# Tuning an antibody Fv against a Planctomycetia lipocalin-like domain

The binder covers a patch of strands and loops on a lipocalin-like domain-containing protein from Planctomycetia. At its centre, a loop mixes hydrophobic side chains with glutamates, with arginines on either flank.

Target sequence: MPAEFSNDASLVGCWRVEATDMIEGRTVSLIGGLPGEYVEFTDDGRYRVDLLDRRPSEGPFERVRSDFGPGLNFWIEGLESLITRCLYEIDGDSLTICIAGDYGPRPVAVRRDDDKLWCVKTFRRCERPRRRRK

Starting Fv: VH: EVKLVESGGGLVKPGGSLKLSCAASGFTFSSKAMSWVRQTPEKRLEWVATITPDGSLVYSLDSVKGRFTFFRDNARNTLYLQMSSLRSEDTAMYFCSRKELFQGLLYWGQGTLVTVSS VL: DVLMTQTPLSLPVGLGDQASISCRSSQSLQDEDGNNWLEWYLQKPGQSPKLLIYKASNRASGVPDRFSGSGSGTDFTLKISRVEAEDLGVYYCFQTMYLPFTFGGGTKLEIK

A model of the two together, with the target as the first chain:
Amino acid sequence: MPAEFSNDASLVGCWRVEATDMIEGRTVSLIGGLPGEYVEFTDDGRYRVDLLDRRPSEGPFERVRSDFGPGLNFWIEGLESLITRCLYEIDGDSLTICIAGDYGPRPVAVRRDDDKLWCVKTFRRCERPRRRRK
Amino acid sequence: EVKLVESGGGLVKPGGSLKLSCAASGFTFSSKAMSWVRQTPEKRLEWVATITPDGSLVYSLDSVKGRFTFFRDNARNTLYLQMSSLRSEDTAMYFCSRKELFQGLLYWGQGTLVTVSS
Amino acid sequence: DVLMTQTPLSLPVGLGDQASISCRSSQSLQDEDGNNWLEWYLQKPGQSPKLLIYKASNRASGVPDRFSGSGSGTDFTLKISRVEAEDLGVYYCFQTMYLPFTFGGGTKLEIK
Repeated sequence: MPAEFSNDASLVGCWRVEATDMIEGRTVSLIGGLPGEYVEFTDDGRYRVDLLDRRPSEGPFERVRSDFGPGLNFWIEGLESLITRCLYEIDGDSLTICIAGDYGPRPVAVRRDDDKLWCVKTFRRCERPRRRRK
Repeated sequence: EVKLVESGGGLVKPGGSLKLSCAASGFTFSSKAMSWVRQTPEKRLEWVATITPDGSLVYSLDSVKGRFTFFRDNARNTLYLQMSSLRSEDTAMYFCSRKELFQGLLYWGQGTLVTVSS
Repeated sequence: DVLMTQTPLSLPVGLGDQASISCRSSQSLQDEDGNNWLEWYLQKPGQSPKLLIYKASNRASGVPDRFSGSGSGTDFTLKISRVEAEDLGVYYCFQTMYLPFTFGGGTKLEIK
């Protein structure tokens, strides 16, 4: 039985970006950008990134099994061949996601790797932020 | 039933402008990515652009960047293509199409003809 | 840009015959998960294109099972097991692996 895959309701909800550890000058992040920005995961398989100065961006996501831990796939709707592949770890209210850049293979560990273009983002569970304007 | 109706095509001189519309009905328009595809007089098909369901991202041919603007009005269920600096190679039947998630372009309009000629 | 080459350009067949149309891409259309981002469309005379096959081998909703797609990487085939008169038109392959997305040049299916 895949332990952490069967009911990861703990992923569903809103997460505030605390840190991004990425290769200089390159980013592929669709799931939150700078510290203080947000990502929301819904129980029907949608993610939403709420960028402070821009319209929210959203798309489908999927939780996947991997030999190296639970993974995520993210898509931009209309460009489904361009898959952002991730591994993730949840520990209470802390979420860590390792993201493969350039639509590369799924990371095999949750760690930064500049040669493989893996970046690491850390998040804290939060309540959905209330917009100041509209 | 899903329906897509393009309009706004016509005859225009090189360097001119034209605004195409695609009226959508029979589905939740805001939940679907949309594409523009054109067909040349030689019957070649050319993908022109795809726009995300919320309109936040547009991907298009490099040859039309800076000349064509793609947007959607989800409140009016309408997809738009604003064309400017038109060239003779832009002459085509322009189709809008609904992109199906993880599939292809399942629903197409009838097209609207754009002719760029002196 | 990915070049999509279709053969033959024109395919005359008798009613009830099998038809086979080839599409070759200049780059692999297979992703890291083994999906092939190749679609087939039919444009009947006077009509808009209609999706037949997505991801190389999956029939779109409402497409008869006499249509089948196969292939991987750079070589793809559309087969019609028993051609009917309503199958006349131009068949296009289309890749969505790389931007810009590109169509093949078309194969005209003709009866007789």

Every structure here is computed, and each binding verdict is read from a predicted interface rather than measured. Binder residues carry H: or L: for the heavy or light chain, and target residues have no prefix. Numbering runs sequentially along each chain. The parent sequence is the best design so far, and swaps carry forward only when they improve on it.

## Trial 1: H:K99R + H:F102S + L:E32D + L:L99T

A note on these swaps: predicted binding goes down sharply. In the parent, H:Lys99 forms a salt bridge with Glu80, H:Phe102 lies against Trp75 and Glu80, L:Glu32 against Arg85 and Pro105, and L:Leu99 against Leu79. The variant has no reliable pose, so lost hydrophobic surface and altered charge reach are only plausible causes.

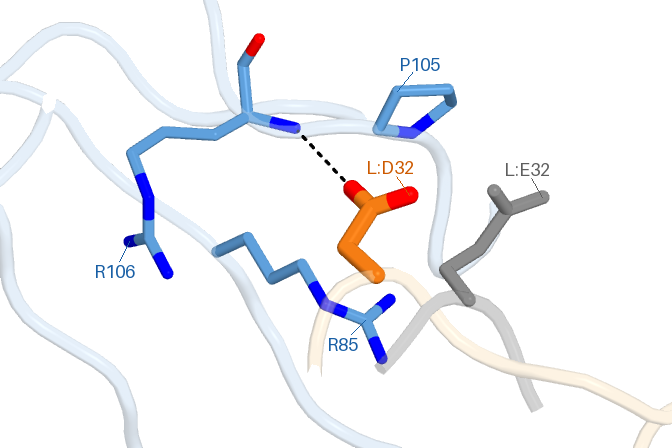
L:E32D beside Arg85, Pro105 and Arg106, with the old side chain gray, the new one orange and target residues blue. Here and below, any dashes link polar atoms that lie close in one sampled model; a bond that most other predictions lack is treated as absent in the text.

## Trial 2: H:A33L + H:D54T + L:F101L

Should these be adopted, the target is expected to be held far more weakly. No dependable pose emerges. H:Asp54's like-charge neighbour, Glu58, should welcome a neutral residue, but enlarging H:Ala33 against Glu77 or removing L:Phe101's ring from Leu79 may outweigh that.

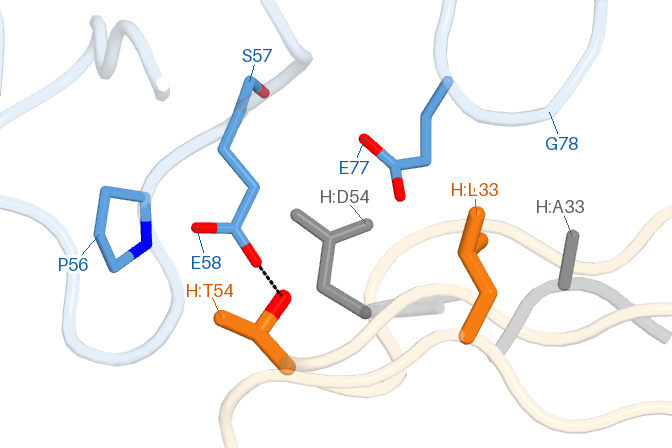
H:D54T and H:A33L near Ser57, Glu58, Glu77 and Gly78.

## Trial 3: H:P53R + H:S56T + H:L101I

Here is the call for this trio: predicted binding is down. H:Arg53 trades proline's packing on Glu77 for a salt bridge, but also approaches Arg46, where repulsion may cancel the gain. H:Thr56 rests on Arg55, whereas serine only brushed Pro56 and Ser57. H:Ile101 keeps leucine's contacts with Pro60, Glu77 and Glu80.

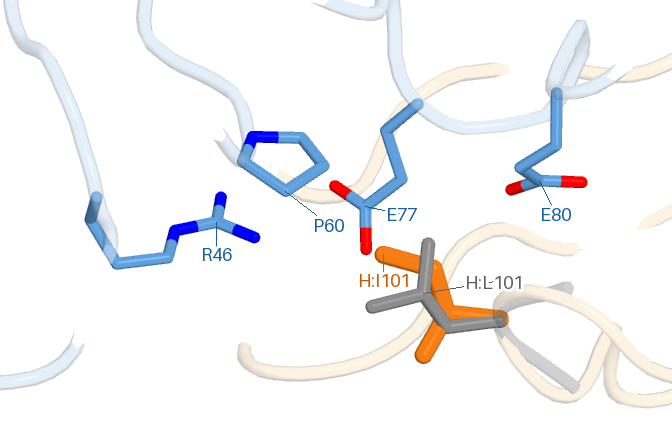
H:L101I among Arg46, Pro60, Glu77 and Glu80.

## Trial 4: H:L57T + H:Y59D + L:D33T + L:L99S

Under these swaps, the modelled interface becomes much weaker. Together, H:Leu57, H:Tyr59 and L:Leu99 cover Ile76 and Leu79 in the parent, while L:Asp33 pairs with Arg85. Small polar replacements probably serve neither role, though the variant cannot be placed with confidence.

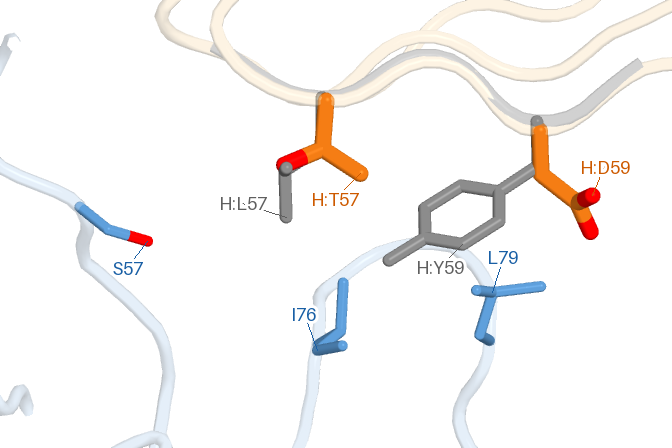
H:Y59D and H:L57T near Ile76 and Leu79, with the variant laid onto the parent's pose.

## Trial 5: L:L99F + L:F101Y

Once these are made, the binder is predicted to grip about as tightly as the parent sequence, which stays. Both new rings keep Leu79, L:Phe99 adds Leu82, and L:Tyr101 hydrogen-bonds to Ser81. However, the pose shifts and H:Leu57 and H:Tyr59 leave Ile76, so gains and losses seem to balance.

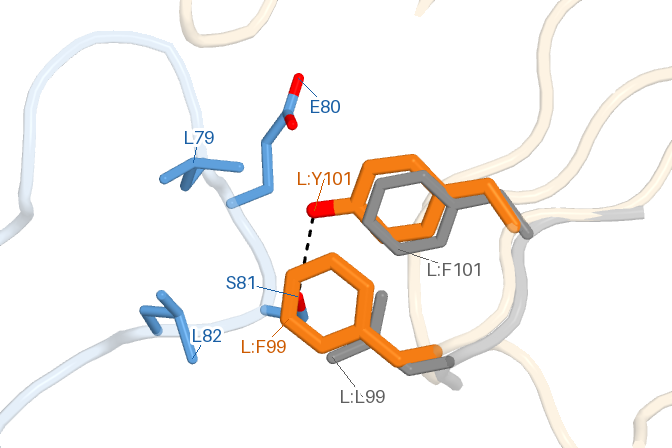
L:L99F and L:F101Y beside Leu79, Ser81 and Leu82, with the old binder laid onto the new pose.

## Trial 6: H:D54N + L:N35D

A note on this pair: predicted binding goes up, and both swaps carry forward. H:Asp54 sat near the like-charged Glu58. Neutral asparagine removes that repulsion, rests against Arg55, and forms backbone hydrogen bonds involving Arg55 and Pro56. L:35 has no stable contact either way, making H:54 the likelier contributor, though neither swap is tested alone.

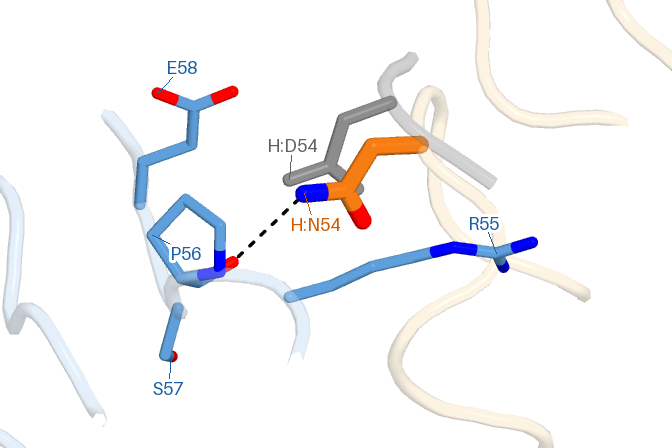
H:D54N beside Arg55, Pro56, Ser57 and Glu58.

## Trial 7: H:F102P + L:D33S + L:F101G

Should these be adopted, the modelled hold on the target is far weaker. H:Phe102 had packed against Trp75 and Glu80 and made a backbone hydrogen bond to Glu80. L:Phe101 covered Leu79, which glycine can hardly do, and L:Asp33 only grazed Ile83 and Arg85. Without a trustworthy pose, the loss cannot be pinned on one swap.

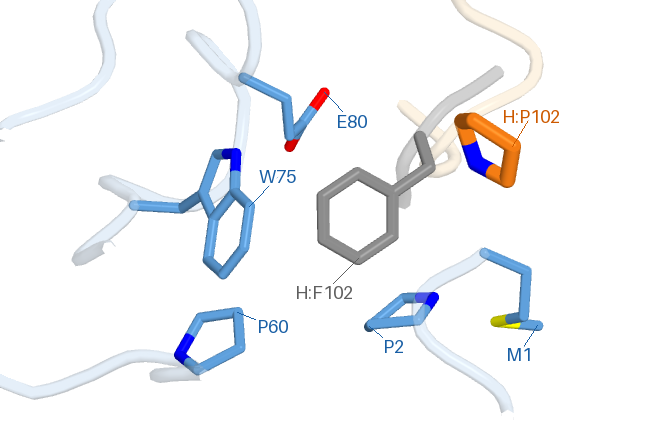
H:F102P near Pro60, Trp75 and Glu80, with the variant laid onto the parent's pose.

## Trial 8: H:Y59Q + H:L101M + L:M97K

The call for these three: predicted binding is up, giving a new parent sequence. H:Gln59 keeps Leu79 but gives up Ile76. H:Met101 meets Pro60, Glu77 and Glu80 as leucine did, and L:97 still just skims Ser81 and Leu82. These contacts do not explain the gain.

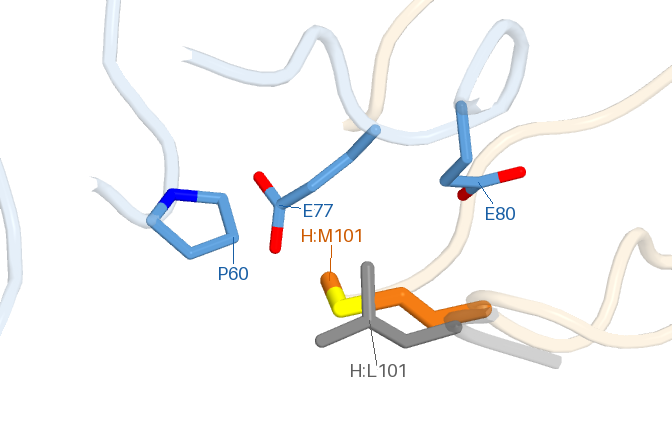
H:L101M against Pro60, Glu77 and Glu80.

## Trial 9: H:A33P + H:G55L

Under this pair, the predicted interface becomes weaker. H:Pro33 sits closer to Glu77 and Gly78 than alanine did, while H:Leu55, like glycine, hardly reaches Arg55. Neighbouring H:Asn54 loses its hold on Arg55 and Pro56, perhaps because its loop needs glycine's backbone freedom.

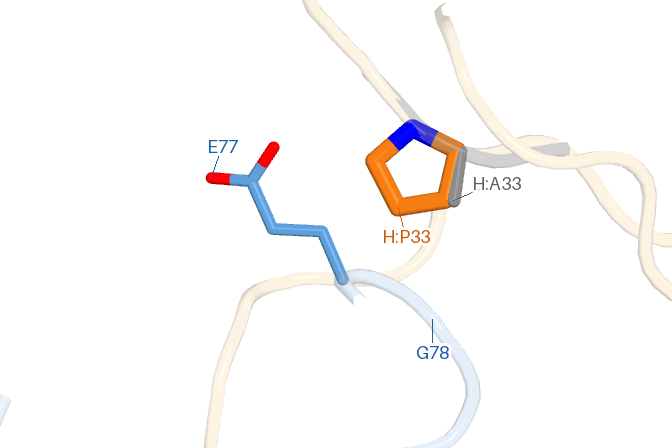
H:A33P beside Glu77 and Gly78.

## Trial 10: H:N54D + H:L106N + L:F101S

Once these are made, the binder is expected to grip more loosely than the parent. In a shifted pose, H:Asp54 exchanges asparagine's hydrogen bonds for a salt bridge with Arg55. L:Ser101 loses Leu79, and L:Glu32 no longer lies against Arg85. H:106 stays out of steady contact. The new ion pair apparently cannot repay the losses.

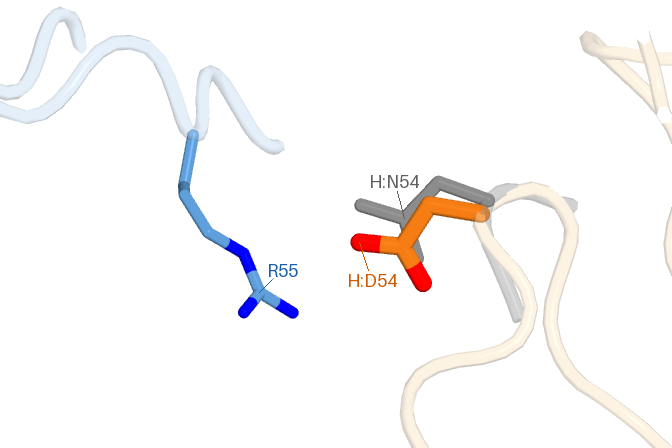
H:N54D beside Arg55, with the old binder laid onto the new pose.

## Trial 11: H:P53R + H:L57W + L:F101S

A note on this set: predicted binding goes down steeply, and no convincing pose remains. The replaced residues touched Glu77, Ile76 and Leu79, respectively. Arginine may again be repelled by Arg46, tryptophan may crowd Ile76, and serine offers Leu79 little surface.

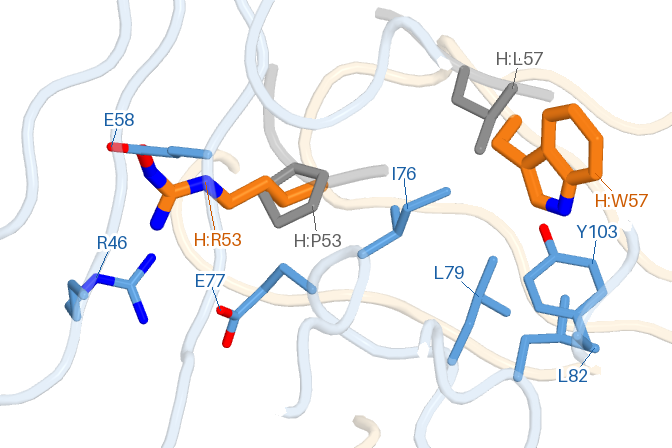
H:P53R and H:L57W near Arg46, Ile76, Glu77 and Leu79.

## Trial 12: H:P53G + H:S56Y + H:K99Q + L:E32L

Should these be adopted, the target is predicted to be held much more weakly. H:Gln99 keeps Gly78 but loses the Glu80 salt bridge, and L:Leu32 touches Arg85 without pairing with its charge. H:Gly53 leaves Glu77, and H:Asn54 leaves Arg55. Extra packing, by H:Tyr56 on Pro56 and L:Leu32 on Gly104 and Pro105, seems a poor substitute.

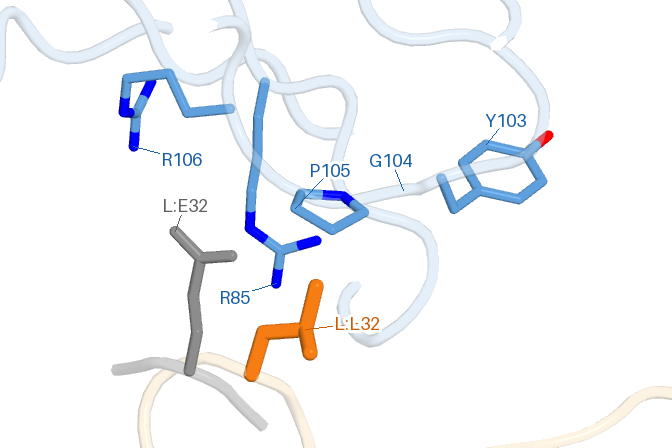
L:E32L beside Arg85, Gly104, Pro105 and Arg106.

## Trial 13: H:K99F + H:F102N

Here is the call for this pair: predicted binding is far down. Phenylalanine cannot replace H:Lys99's charge at Glu80, and asparagine lacks the ring H:Phe102 lays on Trp75. The pose is too uncertain to separate those effects.

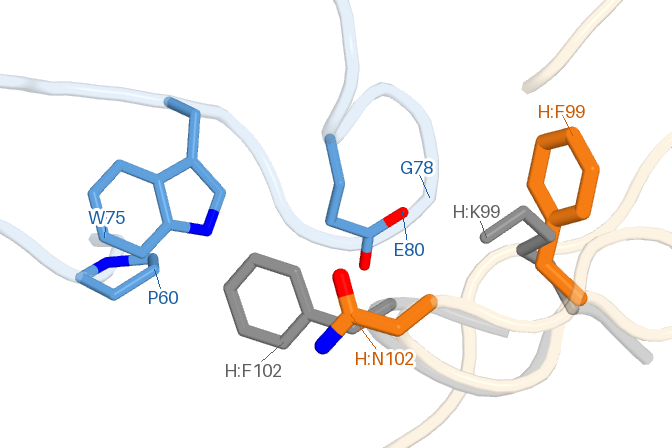
H:K99F and H:F102N near Trp75, Gly78 and Glu80.

## Trial 14: L:E32Y + L:D33Y

Under these swaps, the computed interface becomes much weaker. Both acids formed salt bridges with Arg85. L:Tyr32 now only brushes it, while L:Tyr33 hydrogen-bonds to Asn73 and rests on Ile83. H:Asn54 and H:Met101 also lose packing. The inference is that Arg85 prefers negative charge to aromatic bulk.

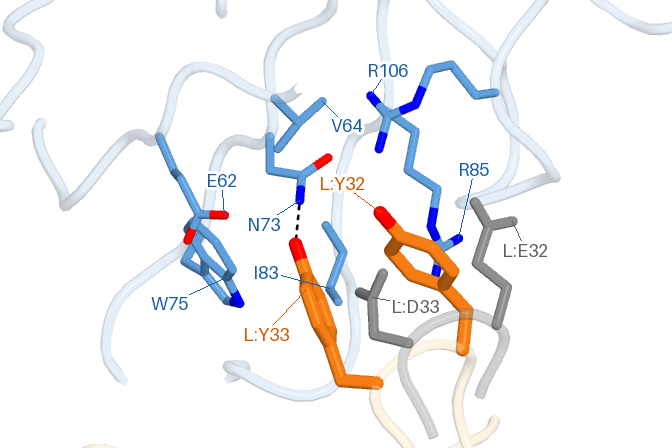
L:D33Y and L:E32Y near Asn73, Ile83, Arg85 and Arg106.

## Trial 15: H:N54D + H:Q59Y + H:M101L

Once these reversions are made, the modelled grip is looser than the parent's. H:Tyr59 regains Ile76 and H:Leu101 keeps methionine's contacts, but H:Asp54 loses the hydrogen bonds and faces Glu58 again. L:Asp35 and L:Lys97 remain, so the earlier gains appear to depend at least partly on the heavy chain.

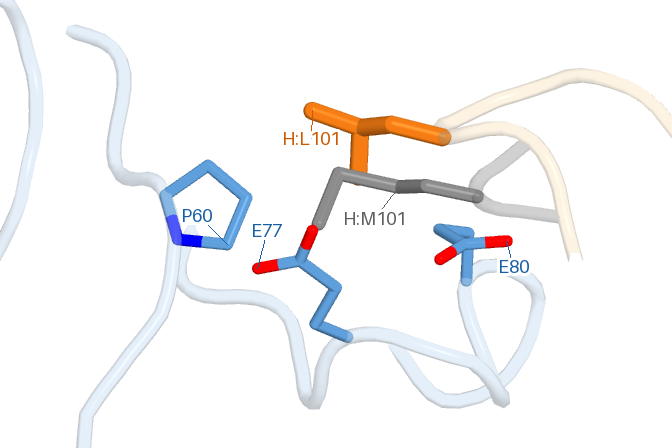
H:M101L against Pro60, Glu77 and Glu80.

## Trial 16: H:T52V + H:M101R

A note on this pair: predicted binding goes down. H:52 makes only glancing contact with Ile76 and Glu77 either way. H:Arg101 gives up methionine's packing on Pro60, Glu77 and Glu80 and lands near Arg46. Despite the glutamates, this spot seems to suit a nonpolar side chain.

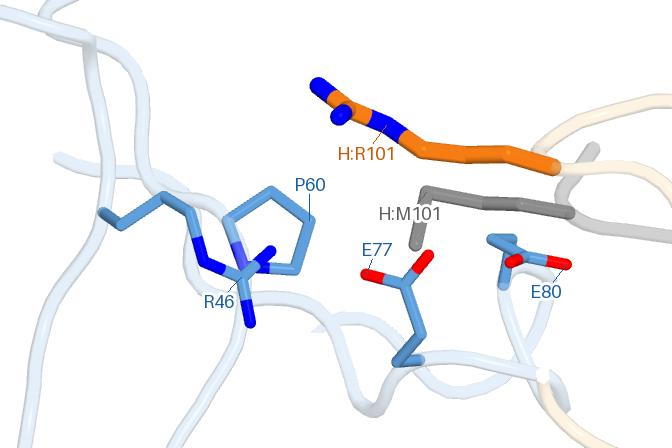
H:M101R among Arg46, Pro60, Glu77 and Glu80.

## Trial 17: H:M101I + H:F102P + H:L105I + L:F101Y

Should these be adopted, the target is predicted to be held more tightly, so all four carry forward. The pose shifts. H:Pro102 gives up Trp75 and Glu80, while H:Ile101 keeps Pro60 and Glu80 and trades Glu77 for Trp75 and Gly78. L:Tyr101 retains Leu79 and adds hydrogen bonds to Ser81 and the backbone of Glu80 and Ser81. H:Asn54 switches to Ser57, and H:105 has no steady contact.

H:Ile101, H:Pro102 and L:Tyr101 each appeared earlier without an improvement, so the gain probably depends on their context.

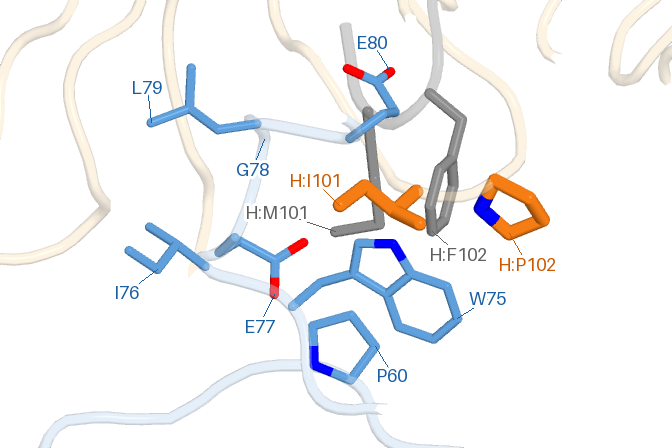
H:M101I and H:F102P near Pro60, Trp75, Gly78 and Glu80.

## The resulting design

Trial 17 gives the overall best design, with a confidently modelled interface and far better predicted binding than the start. It carries H:D54N + H:Y59Q + H:L101I + H:F102P + H:L105I + L:N35D + L:M97K + L:F101Y.

Final Fv: VH: EVKLVESGGGLVKPGGSLKLSCAASGFTFSSKAMSWVRQTPEKRLEWVATITPNGSLVQSLDSVKGRFTFFRDNARNTLYLQMSSLRSEDTAMYFCSRKEIPQGILYWGQGTLVTVSS VL: DVLMTQTPLSLPVGLGDQASISCRSSQSLQDEDGDNWLEWYLQKPGQSPKLLIYKASNRASGVPDRFSGSGSGTDFTLKISRVEAEDLGVYYCFQTKYLPYTFGGGTKLEIK

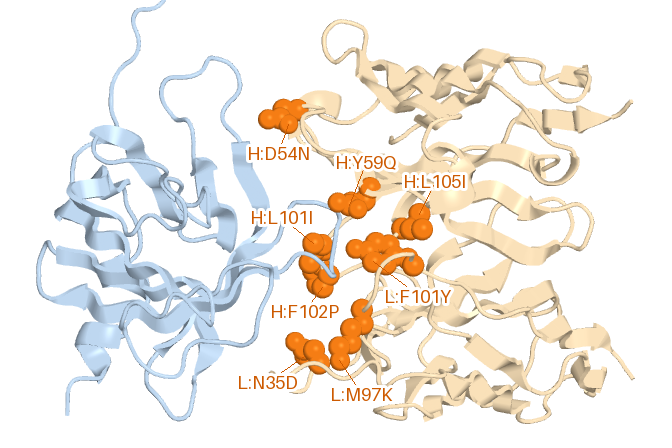
The whole final complex, with the target pale blue, the binder pale orange and side chains that differ from the start as orange spheres.

## What this target wants

The predictions favor a binder wrapped around the loop from Ile76 to Leu82. Nonpolar surface suits much of it: H:Leu57 on Ile76, L:Leu99 on Leu82, and H:Ile101 on the adjoining Pro60 and Trp75. An aromatic at L:101 covers Leu79, and tyrosine also bonds to Glu80 and Ser81.

They also favor well-placed charge: H:Lys99 for Glu80, and acids at L:31 to L:33 for Arg85, with L:Glu32 and L:Asp33 also reaching Arg106. Near Glu58, H:54 does best as a neutral hydrogen-bonding residue.

The modelled results argue against arginine at H:53 or H:101 near Arg46, stripping those salt bridges, and shrinking L:101. Since every trial combines swaps, each preference is an inference about the surrounding sequence too.